Side-chain replacements in a nanobody against an archaeal Sm protein

The target is an Sm domain-containing protein from Archaea.

Target sequence: MSGNQATNKKPLSALNSNLNKPAYVMLKNGFSYKGVLTKADSQMNLILQEVVEYNSEKPSASLGTVLIRGNNILYIKVGDFLE

Starting nanobody, numbered sequentially along the chain: QVQLVESGGGSVQAGGSLRLSCAASGNISSIKLMGWFRQAPGKEREGVAALETSNGRTYYADSVKGRFTVSLDNAKNTVYLQMNSLKPEDTALYYCAANIFPSSRLALYSGFYEYWGQGTQVTVSA

Predicted starting complex, target first:
């Protein structure tokens, strides 16, 4: 693996420091998710719990536990957050 | 669309009590979670207490456990915050908030809540 792994470790370290805390995940397709981040791997695949899905910032569904693939993520906010 | 109106704020000496009220109106059947938040000058808004409307489950910040009690009057669509043994550190602008989805883990996180009142000031003097 290339030096990109060192760069990716900084974002993964922030995710792992915020396990079991609130997370907001924006996907490339415009859907977003608020939930509790319970797992993250080195490819930024995430497991969230108690998830609410938002379509164009409007709540659309309550989903329980959601796996989000890292390659679909536009950005993530973790920890305590305010809108 | 939901409207929230807080009342009951005021000034009290340390050790005193106040009861805050939050009356909900509009599309209130959709509300599944109601919470109380506070913001002191120079500090971030923080969760204080919350209640799930369907089952009555409650949540409290560690700093208020044993002193504050949240309750719901379904007939009046009003949530209350009973604040006992008040301390100067409880001085803040208190907000009522509501959401159409419940969450046990996000009940005290302001970013989860969609609807907000204007706030009511609580001042606790030493």
């Amino acid at each position: 693996m290339s030096g990109n792994q060192a760069t990716n470790k900084k974002p993964l370290s922030a995710l792992n420091s915020n396990l079991n805390k609130p997370a907001y995940v924006m996907l490339k397709n415009g859907f977003s998710y608020k939930g509790v981040l319970t797992k993250a791997d080195s490819q930024m695949n995430l497991i969230l719990q108690e998830v609410v899905e938002y379509n164009s910032e409007k709540p659309s569904a309550s989903l329980g536990t959601v796996l989000i693939r890292g390659n679909n993520i536009l950005y993530i906010k973790v920890g305590d957050f305010l809108e | 669309q939901v409207q929230l109106v807080e009342s009951g704020g005021g000034s009290v000496q340390a050790g005193g009590s106040l009861r805050l009220s939050c009356a909900a109106s509009g599309n209130i059947s959709s509300i599944k979670l109601m919470g109380w938040f506070r913001q002191a000058p120079g500090k971030e808004r923080e969760g204080v207490a919350a209640l799930e409307t369907s089952n009555g489950r409650t949540y409290y910040a560690d700093s208020v456990k044993g002193r504050f009690t949240v309750s719901l009057d379904n007939a009046k669509n009003t949530v209350y915050l009973q604040m006992n043994s008040l301390k100067p550190e409880d001085t803040a602008l208190y907000y009522c908030a509501a959401n159409i989805f419940p969450s046990s883990r996000l009940a005290l996180y302001s970013g989860f809540y969609e609807y907000w009142g204007q706030g009511t000031q609580v001042t606790v003097s030493a």

All structures and binding effects described here are computed predictions, not measurements.

The first trial makes three replacements in the binder, I31→L + G111→S + E114→D. I31 has no steady target contact, G111 makes a backbone hydrogen bond to target K34, and E114 grazes target P59. The predicted effect is positive, and this design becomes the parent, the one later trials build on and are compared with. S111 adds hydrogen bonds to target D80 and packing on F81. D114 forms a salt bridge with target K34 and both packs against and hydrogen-bonds to Y54, while L31 makes no steady contact. The new polar pairings probably help, but their shares cannot be separated here.

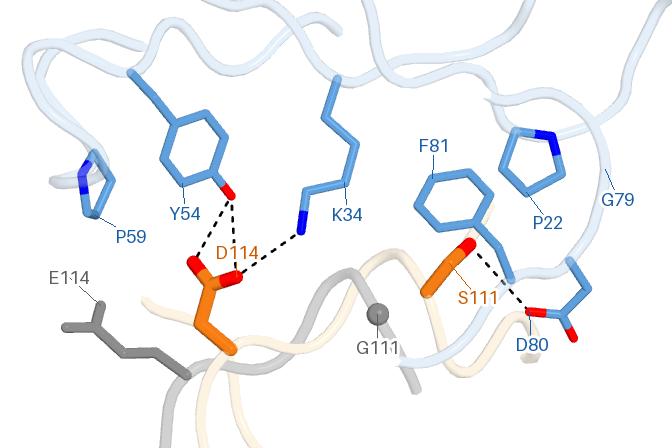
G111→S and E114→D near target K34, Y54, D80 and F81, with old side chains in gray, new ones in orange and target residues in blue. The close-ups each come from a single predicted structure, whose polar contacts are dashed; the text goes by what most predictions agree on, which may be fewer bonds.

F101→H changes a CDR3 ring that lies on target V52, A61 and S62. Predicted affinity decreases. Histidine sits instead against target E50, V51 and S62 and bonds to the L63 backbone, while binder S104 loses its hydrogen bonds to target E50. These new contacts apparently do not repay what is lost.

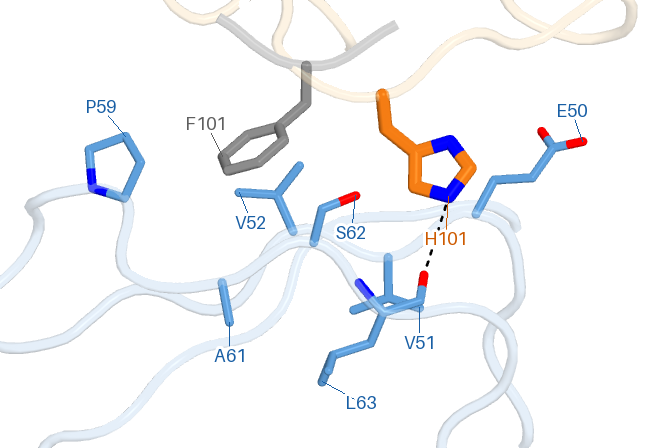
F101→H beside target E50, V52, A61, S62 and L63.

Next is S110→K, at a CDR3 serine that hydrogen-bonds to target D80. The replacement is predicted to be strongly advantageous and enters the parent. Lysine forms a salt bridge with target D80 and packs along D80, F81 and L82, and binder framework residue W116 now meets L82 too. Lysine probably suits this spot because its charged tip complements the acid while its hydrocarbon stem covers nonpolar neighbors.

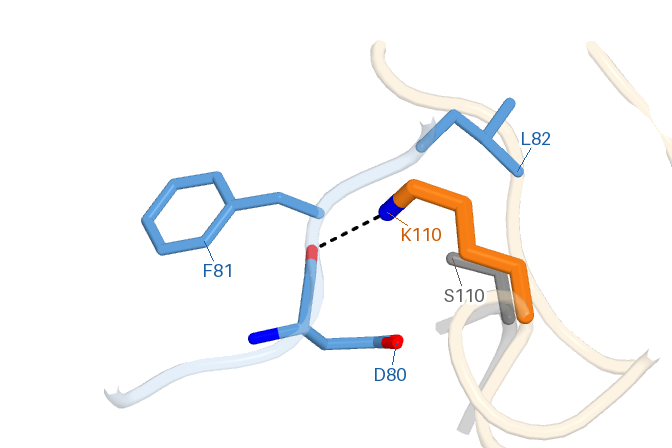
S110→K with target D80, F81 and L82.

R57→K alters a CDR2 residue with no steady target contact. Predicted affinity is essentially unchanged, and the parent keeps arginine. Lysine makes no steady contact either, so a neutral result is unsurprising.

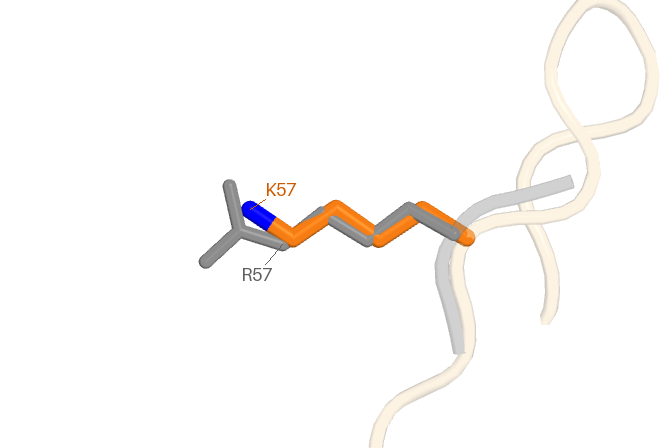
R57→K, with no target residue close enough to be drawn.

In F112→L, the outgoing CDR3 ring packs on target V52. The variant is expected to be a much weaker binder. Leucine contacts target P22 instead, and binder S104 lets go of target E50. The ring may help position the loop in a way that a smaller hydrophobic group cannot.

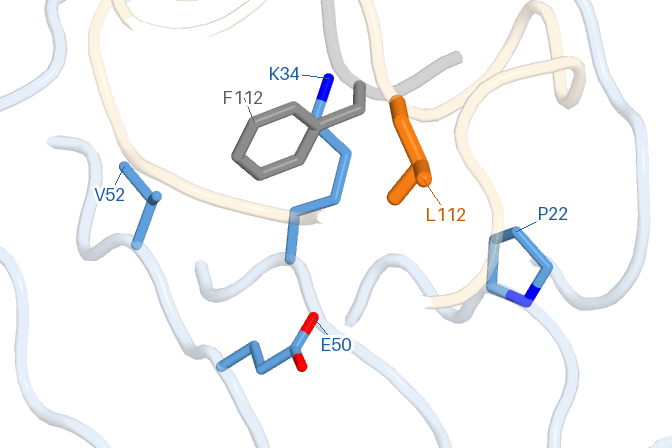
F112→L among target P22, K34, E50 and V52.

N99→H replaces a CDR3 residue that has no steady contact with the target. This is expected to enhance affinity, and H99 is carried forward. Histidine packs on target V52 and hydrogen-bonds to Y54, while binder F101 extends its packing to target P59 and S60. A ring that can both pack and hydrogen-bond seems well matched to a valine beside a tyrosine.

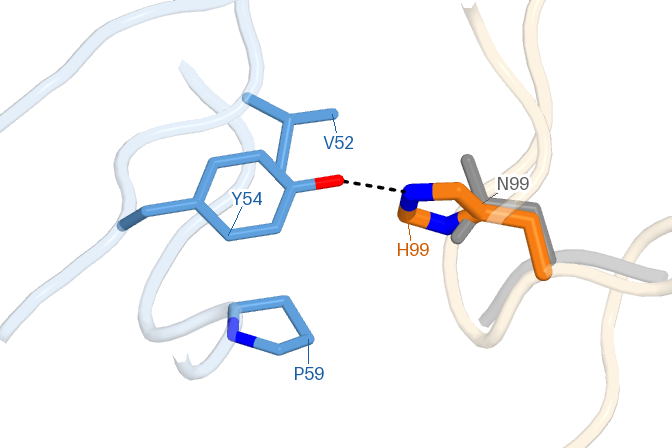
N99→H near target V52, Y54 and P59.

One position along, I100→F changes a side chain resting on target P59. The predicted effect is strongly negative. Phenylalanine still packs on that proline, so the contacts do not explain the drop.

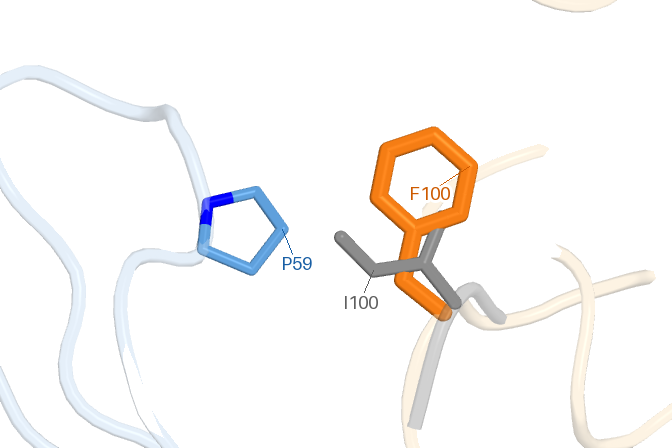
I100→F against target P59.

The following trial combines F101→Y + R105→I + K110→R. F101 covers target V52 and P59 through S62. R105 hydrogen-bonds to target N20 and Q49 and packs on V36 and E50, and K110 holds the target's D80 to L82 stretch. The set is expected to reduce affinity. Y101 loses target S60, I105 loses the bonds to target N20 and Q49, and R110 lacks both the salt bridge to target D80 and the packing on F81. Any of these losses could be responsible.

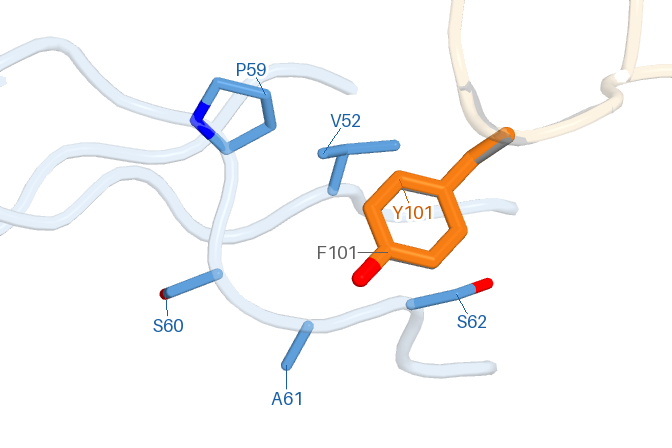
F101→Y with target V52, P59, S60, A61 and S62.

Y113→F removes the hydroxyl from a CDR3 residue that only brushes target K34. It is predicted to be tolerated, with no clear gain, so tyrosine stays. Phenylalanine is just as peripheral, suggesting that the hydroxyl contributes little.

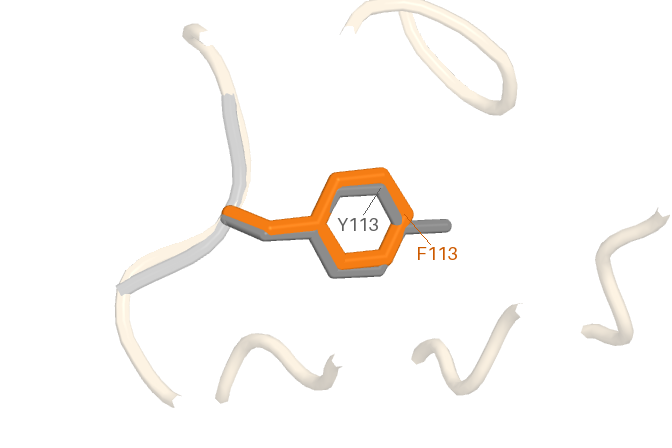
Y113→F, with no target residue near enough to appear.

S104→T concerns a CDR3 serine that bonds to target E50 through both backbone and side chain. The predicted effect is neutral, and the parent is unchanged. Threonine retains only the backbone bond, so the side-chain bond appears dispensable.

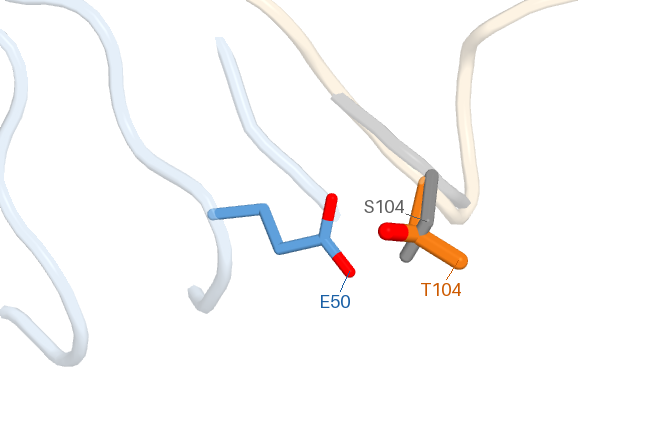
S104→T next to target E50.

The neighboring serine also hydrogen-bonds to target E50, and S103→Y replaces it with a large ring. Predicted affinity decreases sharply. Tyrosine packs on target V36 and E50 and bonds to the backbone of K34 and E50, but the bond to the glutamate side chain is gone. Binder H99 and F101 also leave target V52. The lost bond and the disturbed neighbors probably outweigh the added packing.

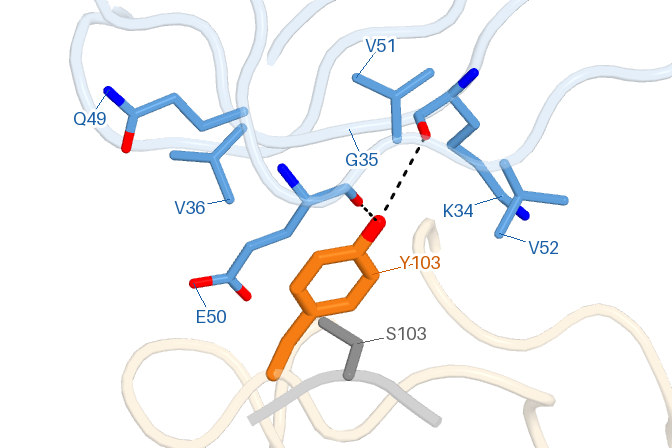
S103→Y among target K34, V36, E50 and V52.

S103→G removes the side chain from that same partner of target E50. This is predicted to be highly damaging. Glycine scarcely reaches the glutamate, and binder H99 loses target V52 and Y54. Bulk cannot be the problem here, which points toward the missing hydrogen bond, perhaps along with a looser loop.

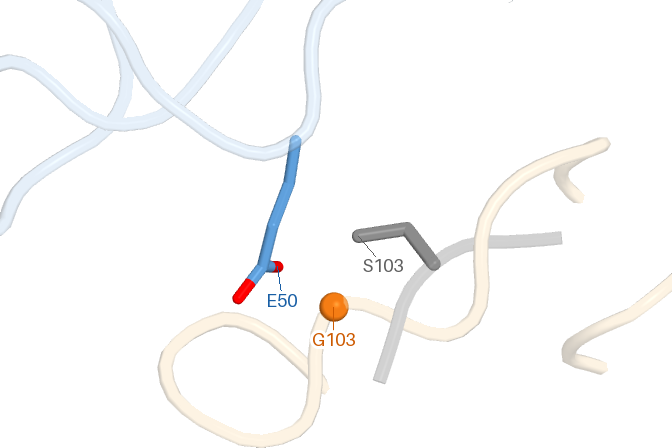
S103→G beside target E50.

S111→G restores the starting residue where serine now packs on target D80 and hydrogen-bonds to it and to K34. A large decrease in affinity is predicted. Only the backbone bond to target K34 remains, and binder K110 loses a bond to the target's D80 backbone. This isolates one replacement from the first trial and suggests that, in this parent, the serine is important for securing D80.

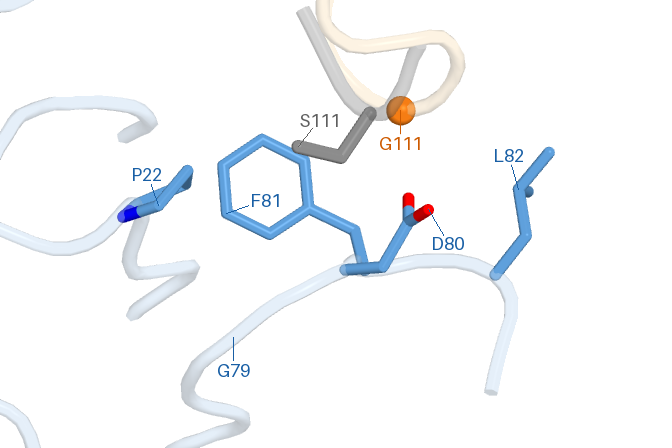
S111→G near target G79, D80, F81 and L82.

L106→I reshapes a CDR3 side chain nestled on target P22, G35 and V36. It is expected to reduce affinity substantially. Isoleucine trades target G35 for K21, and binder H99 again loses target V52 and Y54. Branching closer to the backbone may fit poorly over the glycine and displace the rest of the loop.

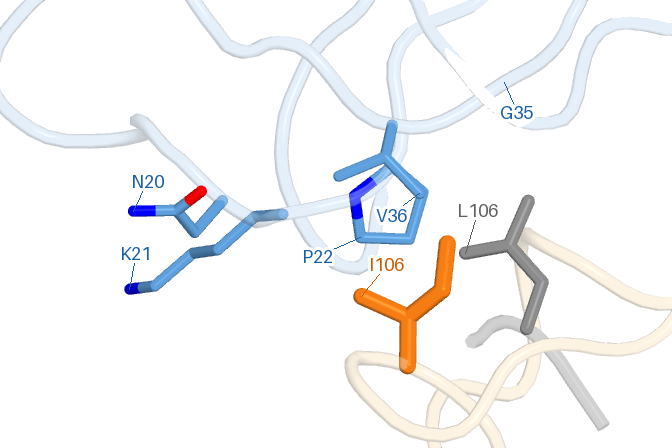
L106→I with target K21, P22, G35 and V36.

S103→H returns to the serine that bonds to target E50. The variant is expected to bind about as well as the parent, which keeps serine. Histidine packs on the glutamate and bonds to both its side chain and its backbone. Serine and histidine share the side-chain bond that tyrosine and glycine lack, making it the likeliest requirement here.

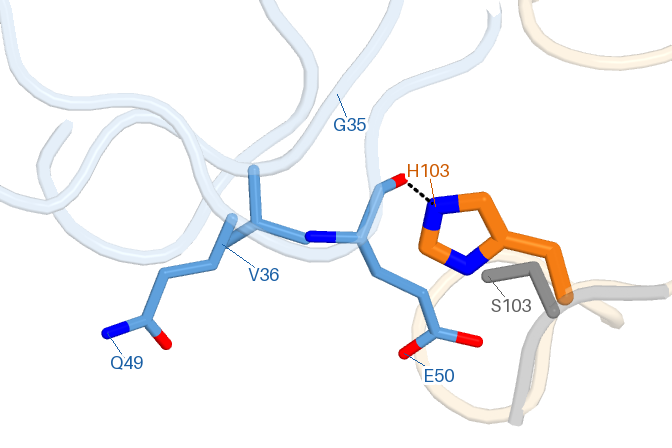
S103→H near target V36, Q49 and E50.

F101→K puts a flexible, charged chain in place of the ring covering target V52 and P59 through S62. The replacement is predicted to be tolerated, but is not carried forward. Lysine packs on target E50 and hydrogen-bonds to S62 and the L63 backbone. Binder H99 and I100 lose their former contacts, while binder R105 gains a salt bridge to target E50. This altered arrangement may compensate, although the contacts do not clearly explain why lysine fares better than histidine.

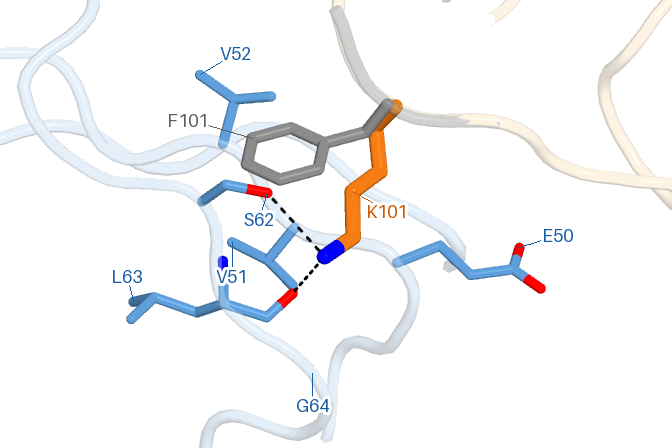
F101→K near target E50, V52, S62 and L63, with the old binder laid onto the new pose.

F101→S shrinks the same ring, which spans target V52 and P59 through S62. The predicted effect is negative. Serine makes just a hydrogen bond to the target's E50 backbone, and binder I100 slips off target P59. It is probably too short to supply either phenylalanine's packing or lysine's alternative contacts.

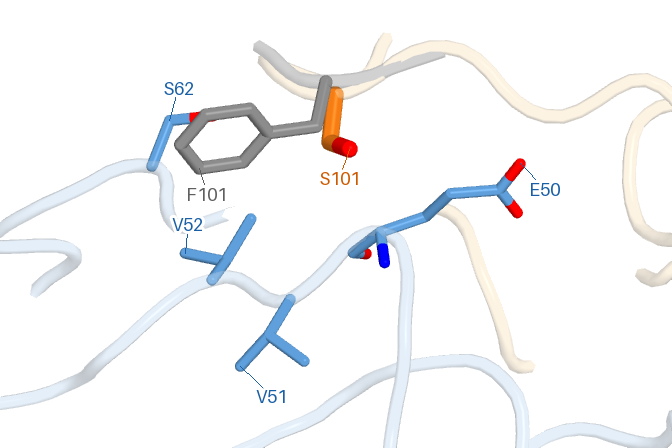
F101→S near target E50, V52 and S62, with the old binder superimposed on the new pose.

F112→A trims a residue that packs on target V52 and makes a backbone bond to K34. The design is expected to be a far weaker binder. Alanine has no steady target contact, and binder H99 and F101 lose some of theirs. As with leucine, removing the ring seems to unsettle other parts of the loop.

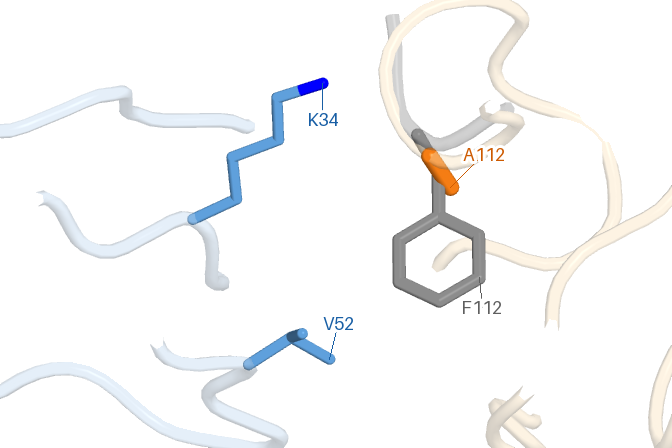
F112→A with target K34 and V52.

The best design overall carries I31→L + N99→H + S110→K + G111→S + E114→D. It is expected to be a much stronger binder than the starting nanobody, and its interface is predicted with confidence.

Final sequence: QVQLVESGGGSVQAGGSLRLSCAASGNISSLKLMGWFRQAPGKEREGVAALETSNGRTYYADSVKGRFTVSLDNAKNTVYLQMNSLKPEDTALYYCAAHIFPSSRLALYKSFYDYWGQGTQVTVSA

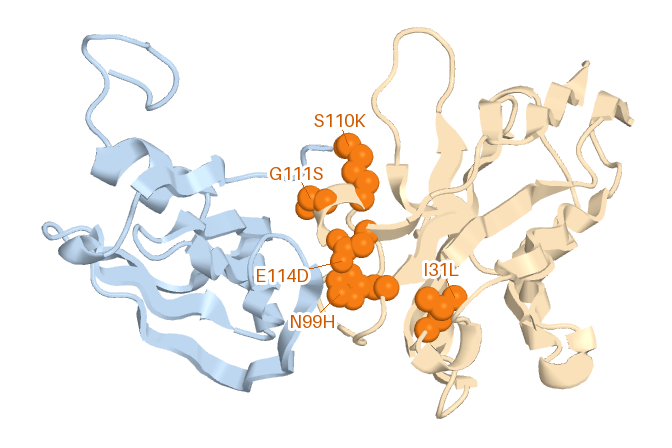
The final complex, with the target in pale blue, the binder in pale orange and side chains that differ from the start as orange spheres.

The predictions favor a binder whose CDR3 carries nearly the whole interface. At the target's D80 to L82 stretch, they favor lysine at binder position 110 for charge and packing, and serine at 111 for hydrogen bonding. Around target V52, Y54 and P59, they favor binder H99, I100 and F112, with phenylalanine or lysine at 101. Target E50 is best met by serine or histidine at 103, and the target's P22, G35 and V36 patch by leucine at 106. Binder R105 and D114 make plausible polar contacts, though neither was tested alone, while positions 57, 104 and 113 accept the conservative replacements tried.

The predictions argue against glycine at binder positions 103 and 111, tyrosine at 103, phenylalanine at 100, histidine or serine at 101, and smaller side chains at 112. Even leucine to isoleucine at 106 is predicted to be costly, so hydrophobic residues on this target appear to need a matching shape as well as matching chemistry.